Designing an antibody Fv against an SCP2 domain-containing protein

The target is an SCP2 domain-containing protein from Actinomycetota: MAKYLTQEWLDEVVRLGQSFPERAGTSARMQYRITNMPAGVEDCWFYWVVDNGKLLEAKIGQDPDPDFTMVVSYADNRLVQEGSLDPNAAFMQGKMKVTGSMAKLMALMPLTASPDYKAIQEQIREITEY

The starting Fv, numbered sequentially along each chain: VH: QVQLLQGGAGLLKPSETLSLTCAVYGGSISDYNWSWIRQPPGKGLEWIGEIKPSGSANYNPSLESRISISVDTSKNQVFLRVRFVTAADTAVYFCSGRYGNDNPYSPYHIWGQGTMVTVSS VL: DIVMTQSPLSLPVTPGEPASISCRSSQSLLDSDGASILVWYLQKPGQAPHLLIYLVRLRFSGVPGRFSGSGSGTDFTLKISRVEVEDVGVYYCMQITLSSATFGQGTKLEIK

All structures and outcomes here are computed predictions, and experiments might show something different.

If phenylalanine is introduced in place of VH Tyr105, in CDR-H3, binding is predicted to weaken greatly. The tyrosine rests against target Met102 in the starting design, which remains the parent, whereas the mutant cannot be placed reliably on the target. The swap removes only a hydroxyl, so that group may support the loop or the interface, although the contact with Met102 does not show how.

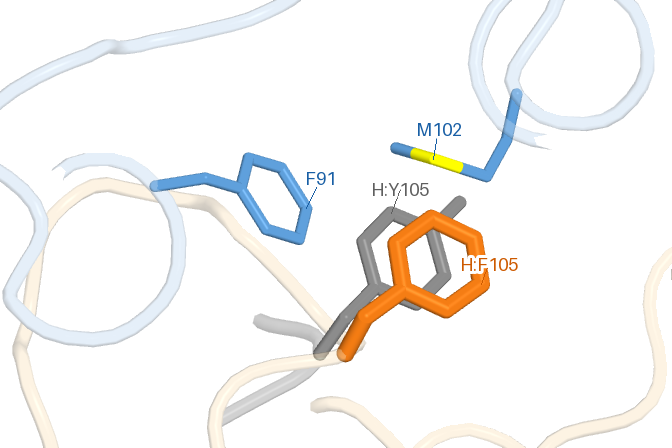
Phenylalanine in place of VH Tyr105, with the old side chain gray, the new one orange, and target Phe91 and Met102 blue. Each close-up shows one of several predicted models, with close polar atoms joined by dashes; the text goes by what most predictions agree on, which may be fewer bonds.

The mutant with alanine in place of VL Gly34, arginine in place of VL Tyr54 and threonine in place of VL Arg57 is classed as sharply lowering predicted affinity. In the parent, Gly34 grazes target Ala103, the framework residue Tyr54 brushes target Asn88 and Met92, and Arg57 lies against target Met106. No dependable complex emerges. A charge beside Met92 may be costly, but the three effects cannot be separated.

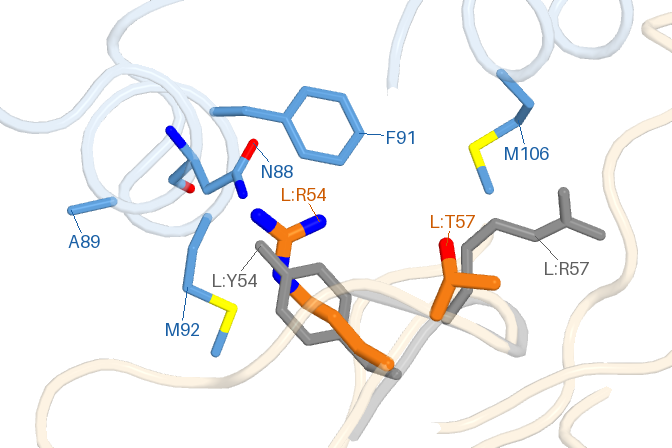
Arginine in place of VL Tyr54 and threonine in place of VL Arg57, overlaid on the parent near target Asn88, Met92 and Met106.

According to the prediction, isoleucine in place of VH Pro107, valine in place of VL Ala35 and asparagine in place of VL Tyr54 make the binder much worse at holding the target. Pro107 and Ala35 originally meet target Met92 and Met102, respectively, and the mutant's position is uncertain. Branched side chains may fit poorly where these compact ones sat, and the ring at VL 54 is lost as well.

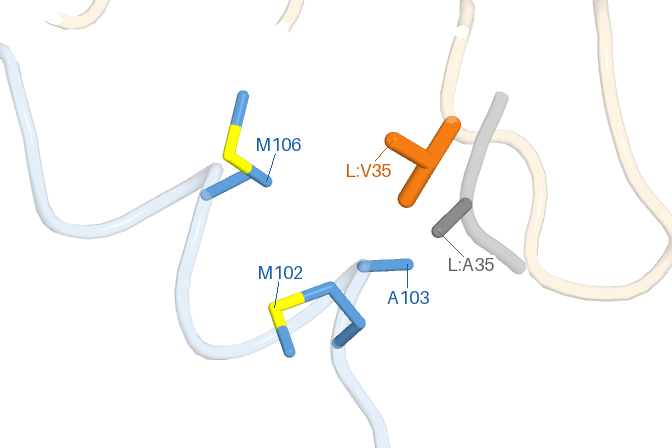
Valine in place of VL Ala35, near target Met102, Ala103 and Met106.

If the binder receives glutamate in place of VH Asp102, lysine in place of VH Asn103 and leucine in place of VL Asp33, binding is expected to fall steeply. In the parent, Asp102 touches target Lys97, Asn103 hydrogen-bonds to the backbone of target Phe91, and Asp33 pairs its backbone with that of target Met102 and Ala103. The new contacts are unresolved, but a long lysine may be unable to reproduce the short amide's hydrogen bond.

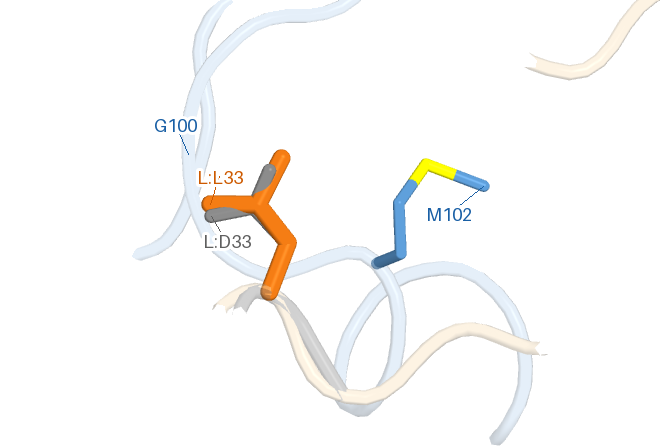
Leucine in place of VL Asp33, overlaid on the parent near target Gly100 and Met102.

A mutant carrying aspartate in place of VH Ser106, valine in place of VL Gly34 and tyrosine in place of VL Arg57 rates as far lower in predicted affinity. Ser106 and Gly34 only skim target Met92 and Ala103, respectively, while Arg57 meets target Met106. The mutant has no clear binding arrangement. Even lightly engaged positions may have little tolerance for added charge or bulk.

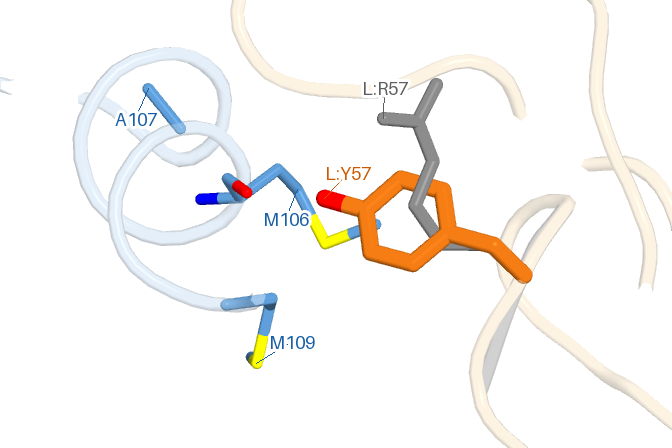
Tyrosine in place of VL Arg57, overlaid on the parent near target Met106, Ala107 and Met109.

By the prediction, phenylalanine in place of VH Tyr99, glutamine in place of VH Tyr105 and tyrosine in place of VL Asp33 leave the binder far less able to hold the target. The parent's Tyr99 covers target Met92 and Gln93, and the other two residues flank target Met102. The mutant's contacts are uncertain. Losing Tyr105 is a plausible cause, given its sensitivity in the first mutant.

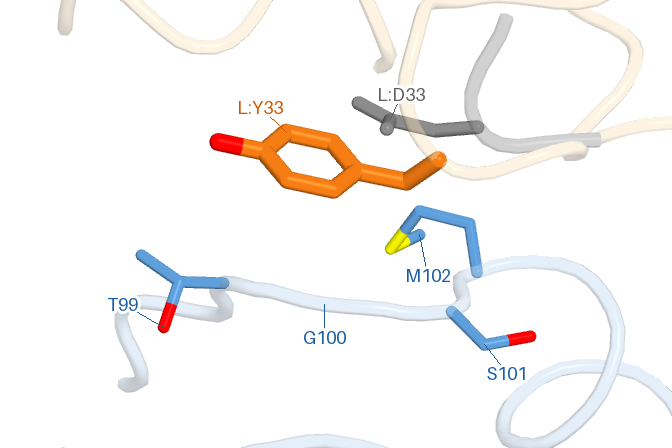
Tyrosine in place of VL Asp33, near target Thr99, Gly100, Ser101 and Met102.

If lysine is put in place of VH Tyr99, isoleucine in place of VH Pro107 and arginine in place of VL Tyr54, modelled binding weakens severely. All three original residues touch target Met92, though Tyr54 does so only lightly. No reliable complex is found, perhaps because two positive charges are poor neighbours for a nonpolar methionine.

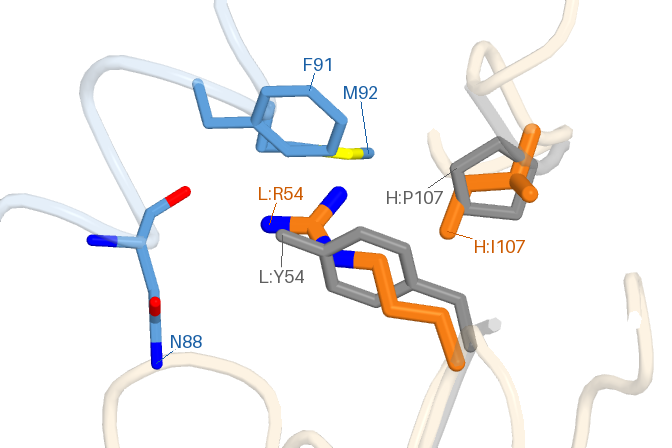
Arginine in place of VL Tyr54 and isoleucine in place of VH Pro107, overlaid on the parent near target Asn88, Phe91 and Met92.

The mutant with phenylalanine in place of VL Asp33, in CDR-L1, is classed as roughly preserving predicted affinity. The new residue keeps the packing and backbone hydrogen bond with target Met102, but loses the bond to target Ala103. Backbone pairing requires no particular side-chain group, which may explain why so different a residue is tolerated. The swap is not carried forward.

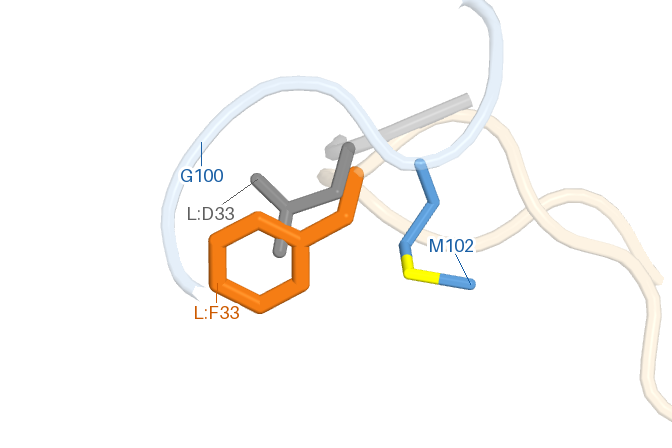
Phenylalanine in place of VL Asp33, near target Gly100 and Met102.

According to the prediction, glutamate in place of VL Gly34, aspartate in place of VL Tyr54 and alanine in place of VL Phe60 greatly loosen the binder's hold. Phe60, in CDR-L2, presses on target Met92 in the parent, while the other two make glancing contacts. The mutant cannot be positioned with confidence. Removing two rings and adding two carboxylates probably spoils the nonpolar surface offered to the target.

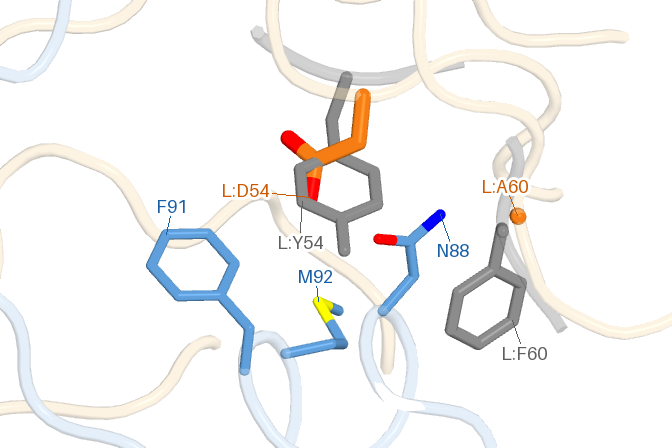
Aspartate in place of VL Tyr54 and alanine in place of VL Phe60, overlaid on the parent near target Asn88, Phe91 and Met92.

If phenylalanine alone is introduced in place of VH Tyr99, binding is predicted to stay about the same. Either ring lies against target Met92 and Gln93, so the hydroxyl appears dispensable here, unlike that of VH Tyr105. The parent keeps its tyrosine.

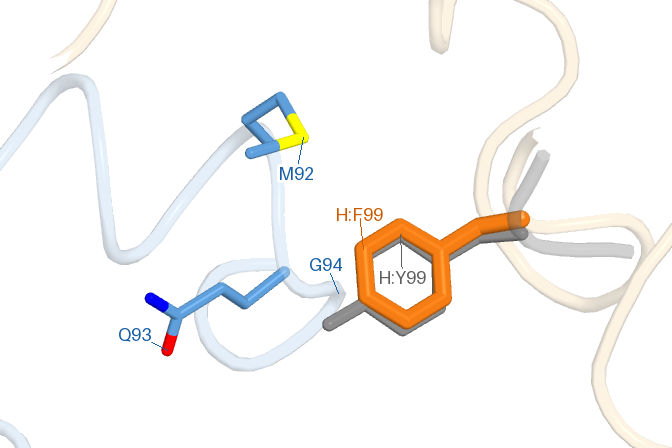
Phenylalanine in place of VH Tyr99, near target Met92, Gln93 and Gly94.

The mutant with tyrosine in place of VH Ser106 rates as lower in predicted affinity. The serine just reaches target Met92, and with tyrosine the complex becomes uncertain. This part of CDR-H3 probably lacks room for a large ring.

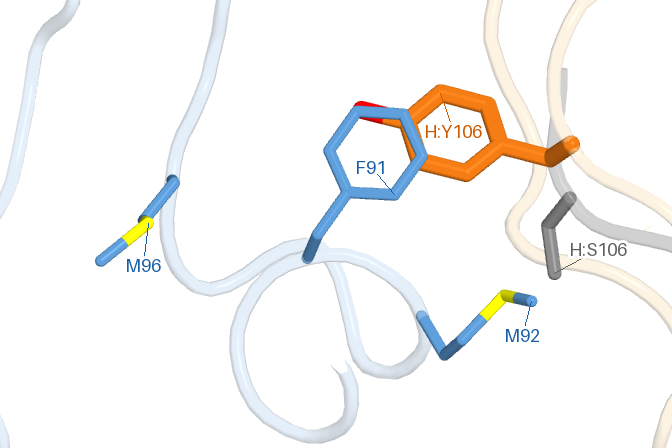
Tyrosine in place of VH Ser106, near target Phe91, Met92 and Met96.

As modelled, tyrosines in place of VH Asn103 and VH Ser106, with phenylalanine in place of VL Leu58, make the binder much worse at holding the target. The swaps remove the amide bonded to the backbone of target Phe91 and enlarge the residue beside target Met109, and no trustworthy arrangement results. The loss exceeds that from VH Tyr106 alone, suggesting that at least one other swap adds harm.

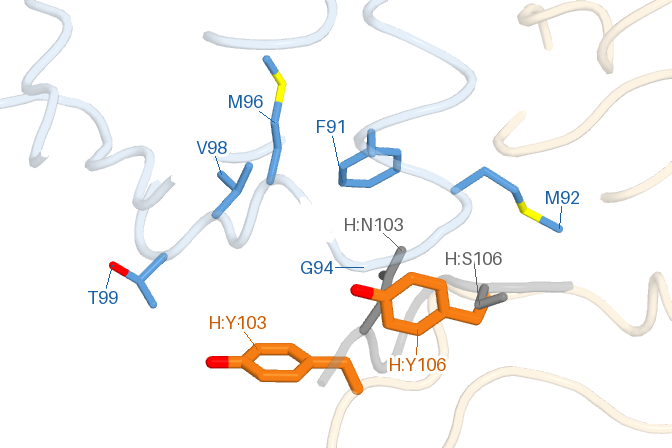
Tyrosines in place of VH Asn103 and Ser106, overlaid on the parent near target Phe91, Met92, Gly94 and Met96.

If the binder takes asparagine in place of VL Asp33, methionine in place of VL Arg57 and serine in place of VL Ile96, binding is predicted to improve greatly. Asn33 keeps the packing and backbone bond with target Met102, though not the bond to Ala103. Met57 retains the contact with target Met106 and adds target Pro110, while VL 96, in CDR-L3, has no lasting contact before or after. Elsewhere, VH Asn101 gains hydrogen bonds to the backbone of target Met92 and Gln93. Shedding two charges beside a methionine-rich helix plausibly helps, but no single swap can take the credit. This mutant becomes the parent.

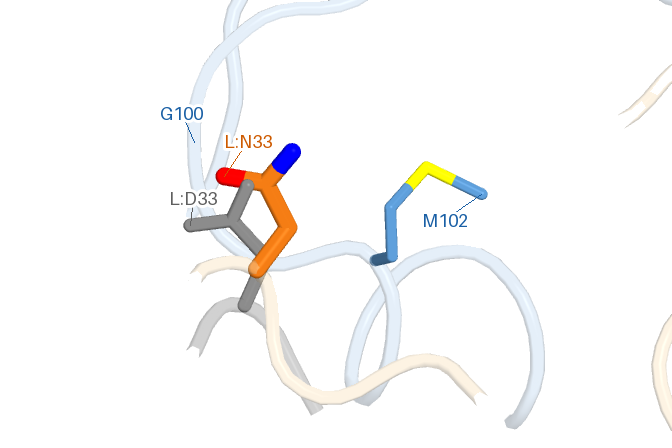
Asparagine in place of VL Asp33, near target Gly100 and Met102.

The mutant with asparagine in place of VH Pro53, asparagine in place of VL Ser36 and aspartate in place of VL Ser99 is classed as raising predicted affinity over that parent. These positions, in CDR-H2, CDR-L1 and CDR-L3, do not steadily touch the target in either design, so their contacts cannot explain the gain. VH Asn103 now also packs against target Phe91, possibly through an indirect adjustment of the loops. All three swaps pass into the parent.

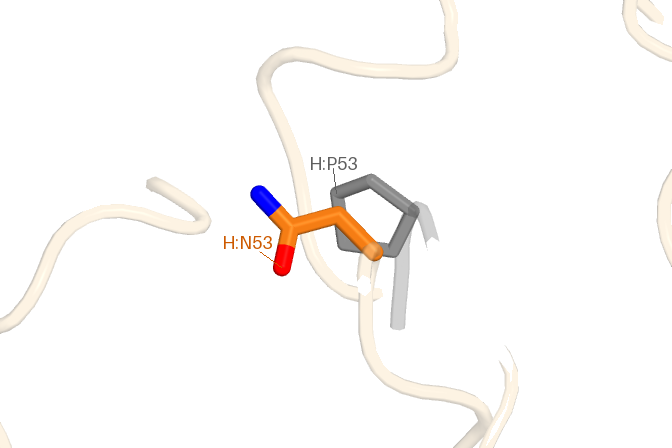
Asparagine in place of VH Pro53, with no target residue near enough to be drawn.

According to the prediction, phenylalanine in place of VL Tyr54 makes the binder better at holding the target. In the current parent, the tyrosine hydrogen-bonds to the backbone of target Asn88 and leans on target Met92. Phenylalanine gives up that bond but nestles against target Asn88, Phe91 and Met92. Asn88 also gains packing from VL Leu58 and a hydrogen bond from the backbone of VL Arg59. Removing the hydroxyl seems to let the ring and neighbouring CDR-L2 settle more closely on the helix. The swap is kept.

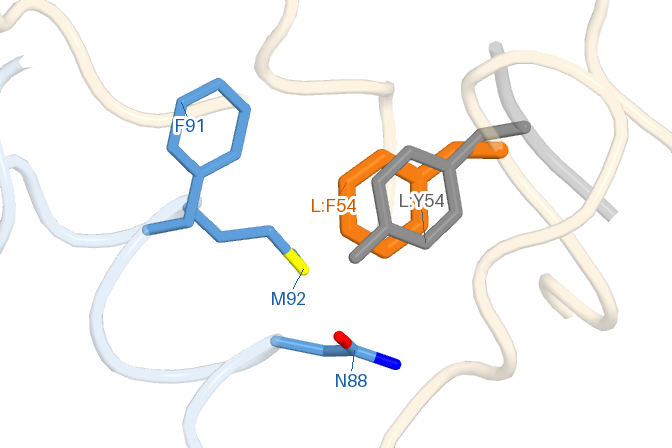
Phenylalanine in place of VL Tyr54, near target Asn88, Phe91 and Met92.

The best design overall, predicted to bind far better than the start, combines VH Asn53 with VL Asn33, Asn36, Phe54, Met57, Ser96 and Asp99: VH: QVQLLQGGAGLLKPSETLSLTCAVYGGSISDYNWSWIRQPPGKGLEWIGEIKNSGSANYNPSLESRISISVDTSKNQVFLRVRFVTAADTAVYFCSGRYGNDNPYSPYHIWGQGTMVTVSS VL: DIVMTQSPLSLPVTPGEPASISCRSSQSLLDSNGANILVWYLQKPGQAPHLLIFLVMLRFSGVPGRFSGSGSGTDFTLKISRVEVEDVGVYYCMQSTLDSATFGQGTKLEIK

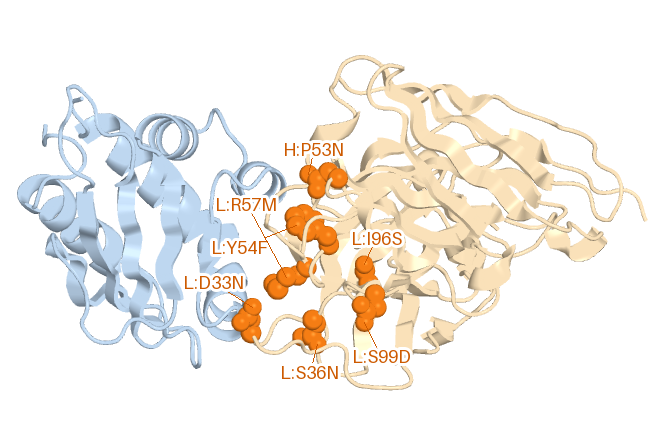
The final complex, with the target pale blue, the binder pale orange and side chains that differ from the start as orange spheres.

The predictions favor a binder that covers the target's methionine-rich helices with largely nonpolar side chains. Around target Met92, this means rings at VH 99, 107 and 109 and at VL 54 and 60, with phenylalanine preferred at VL 54 and either tyrosine or phenylalanine at VH 99. Target Met102 is held by VH Tyr105, the small VL Ala35 and VL Asn33, whose backbone bonds to both Met102 and Ala103 in the final complex. The aliphatic VL Leu55, Met57 and Leu58 together cover target Met106 and Met109.

Short polar side chains complete the interface: VH Asn101, Asn103 and Ser106 bond to the target backbone from Phe91 to Gln93, and VL Ser61 bonds to target Asp86. The predictions disfavor removing the hydroxyl of VH Tyr105 or placing a bulky ring at VH 106. Less certainly, since the evidence comes from combined swaps, they also disfavor trading the rings around target Met92 for charged or small residues.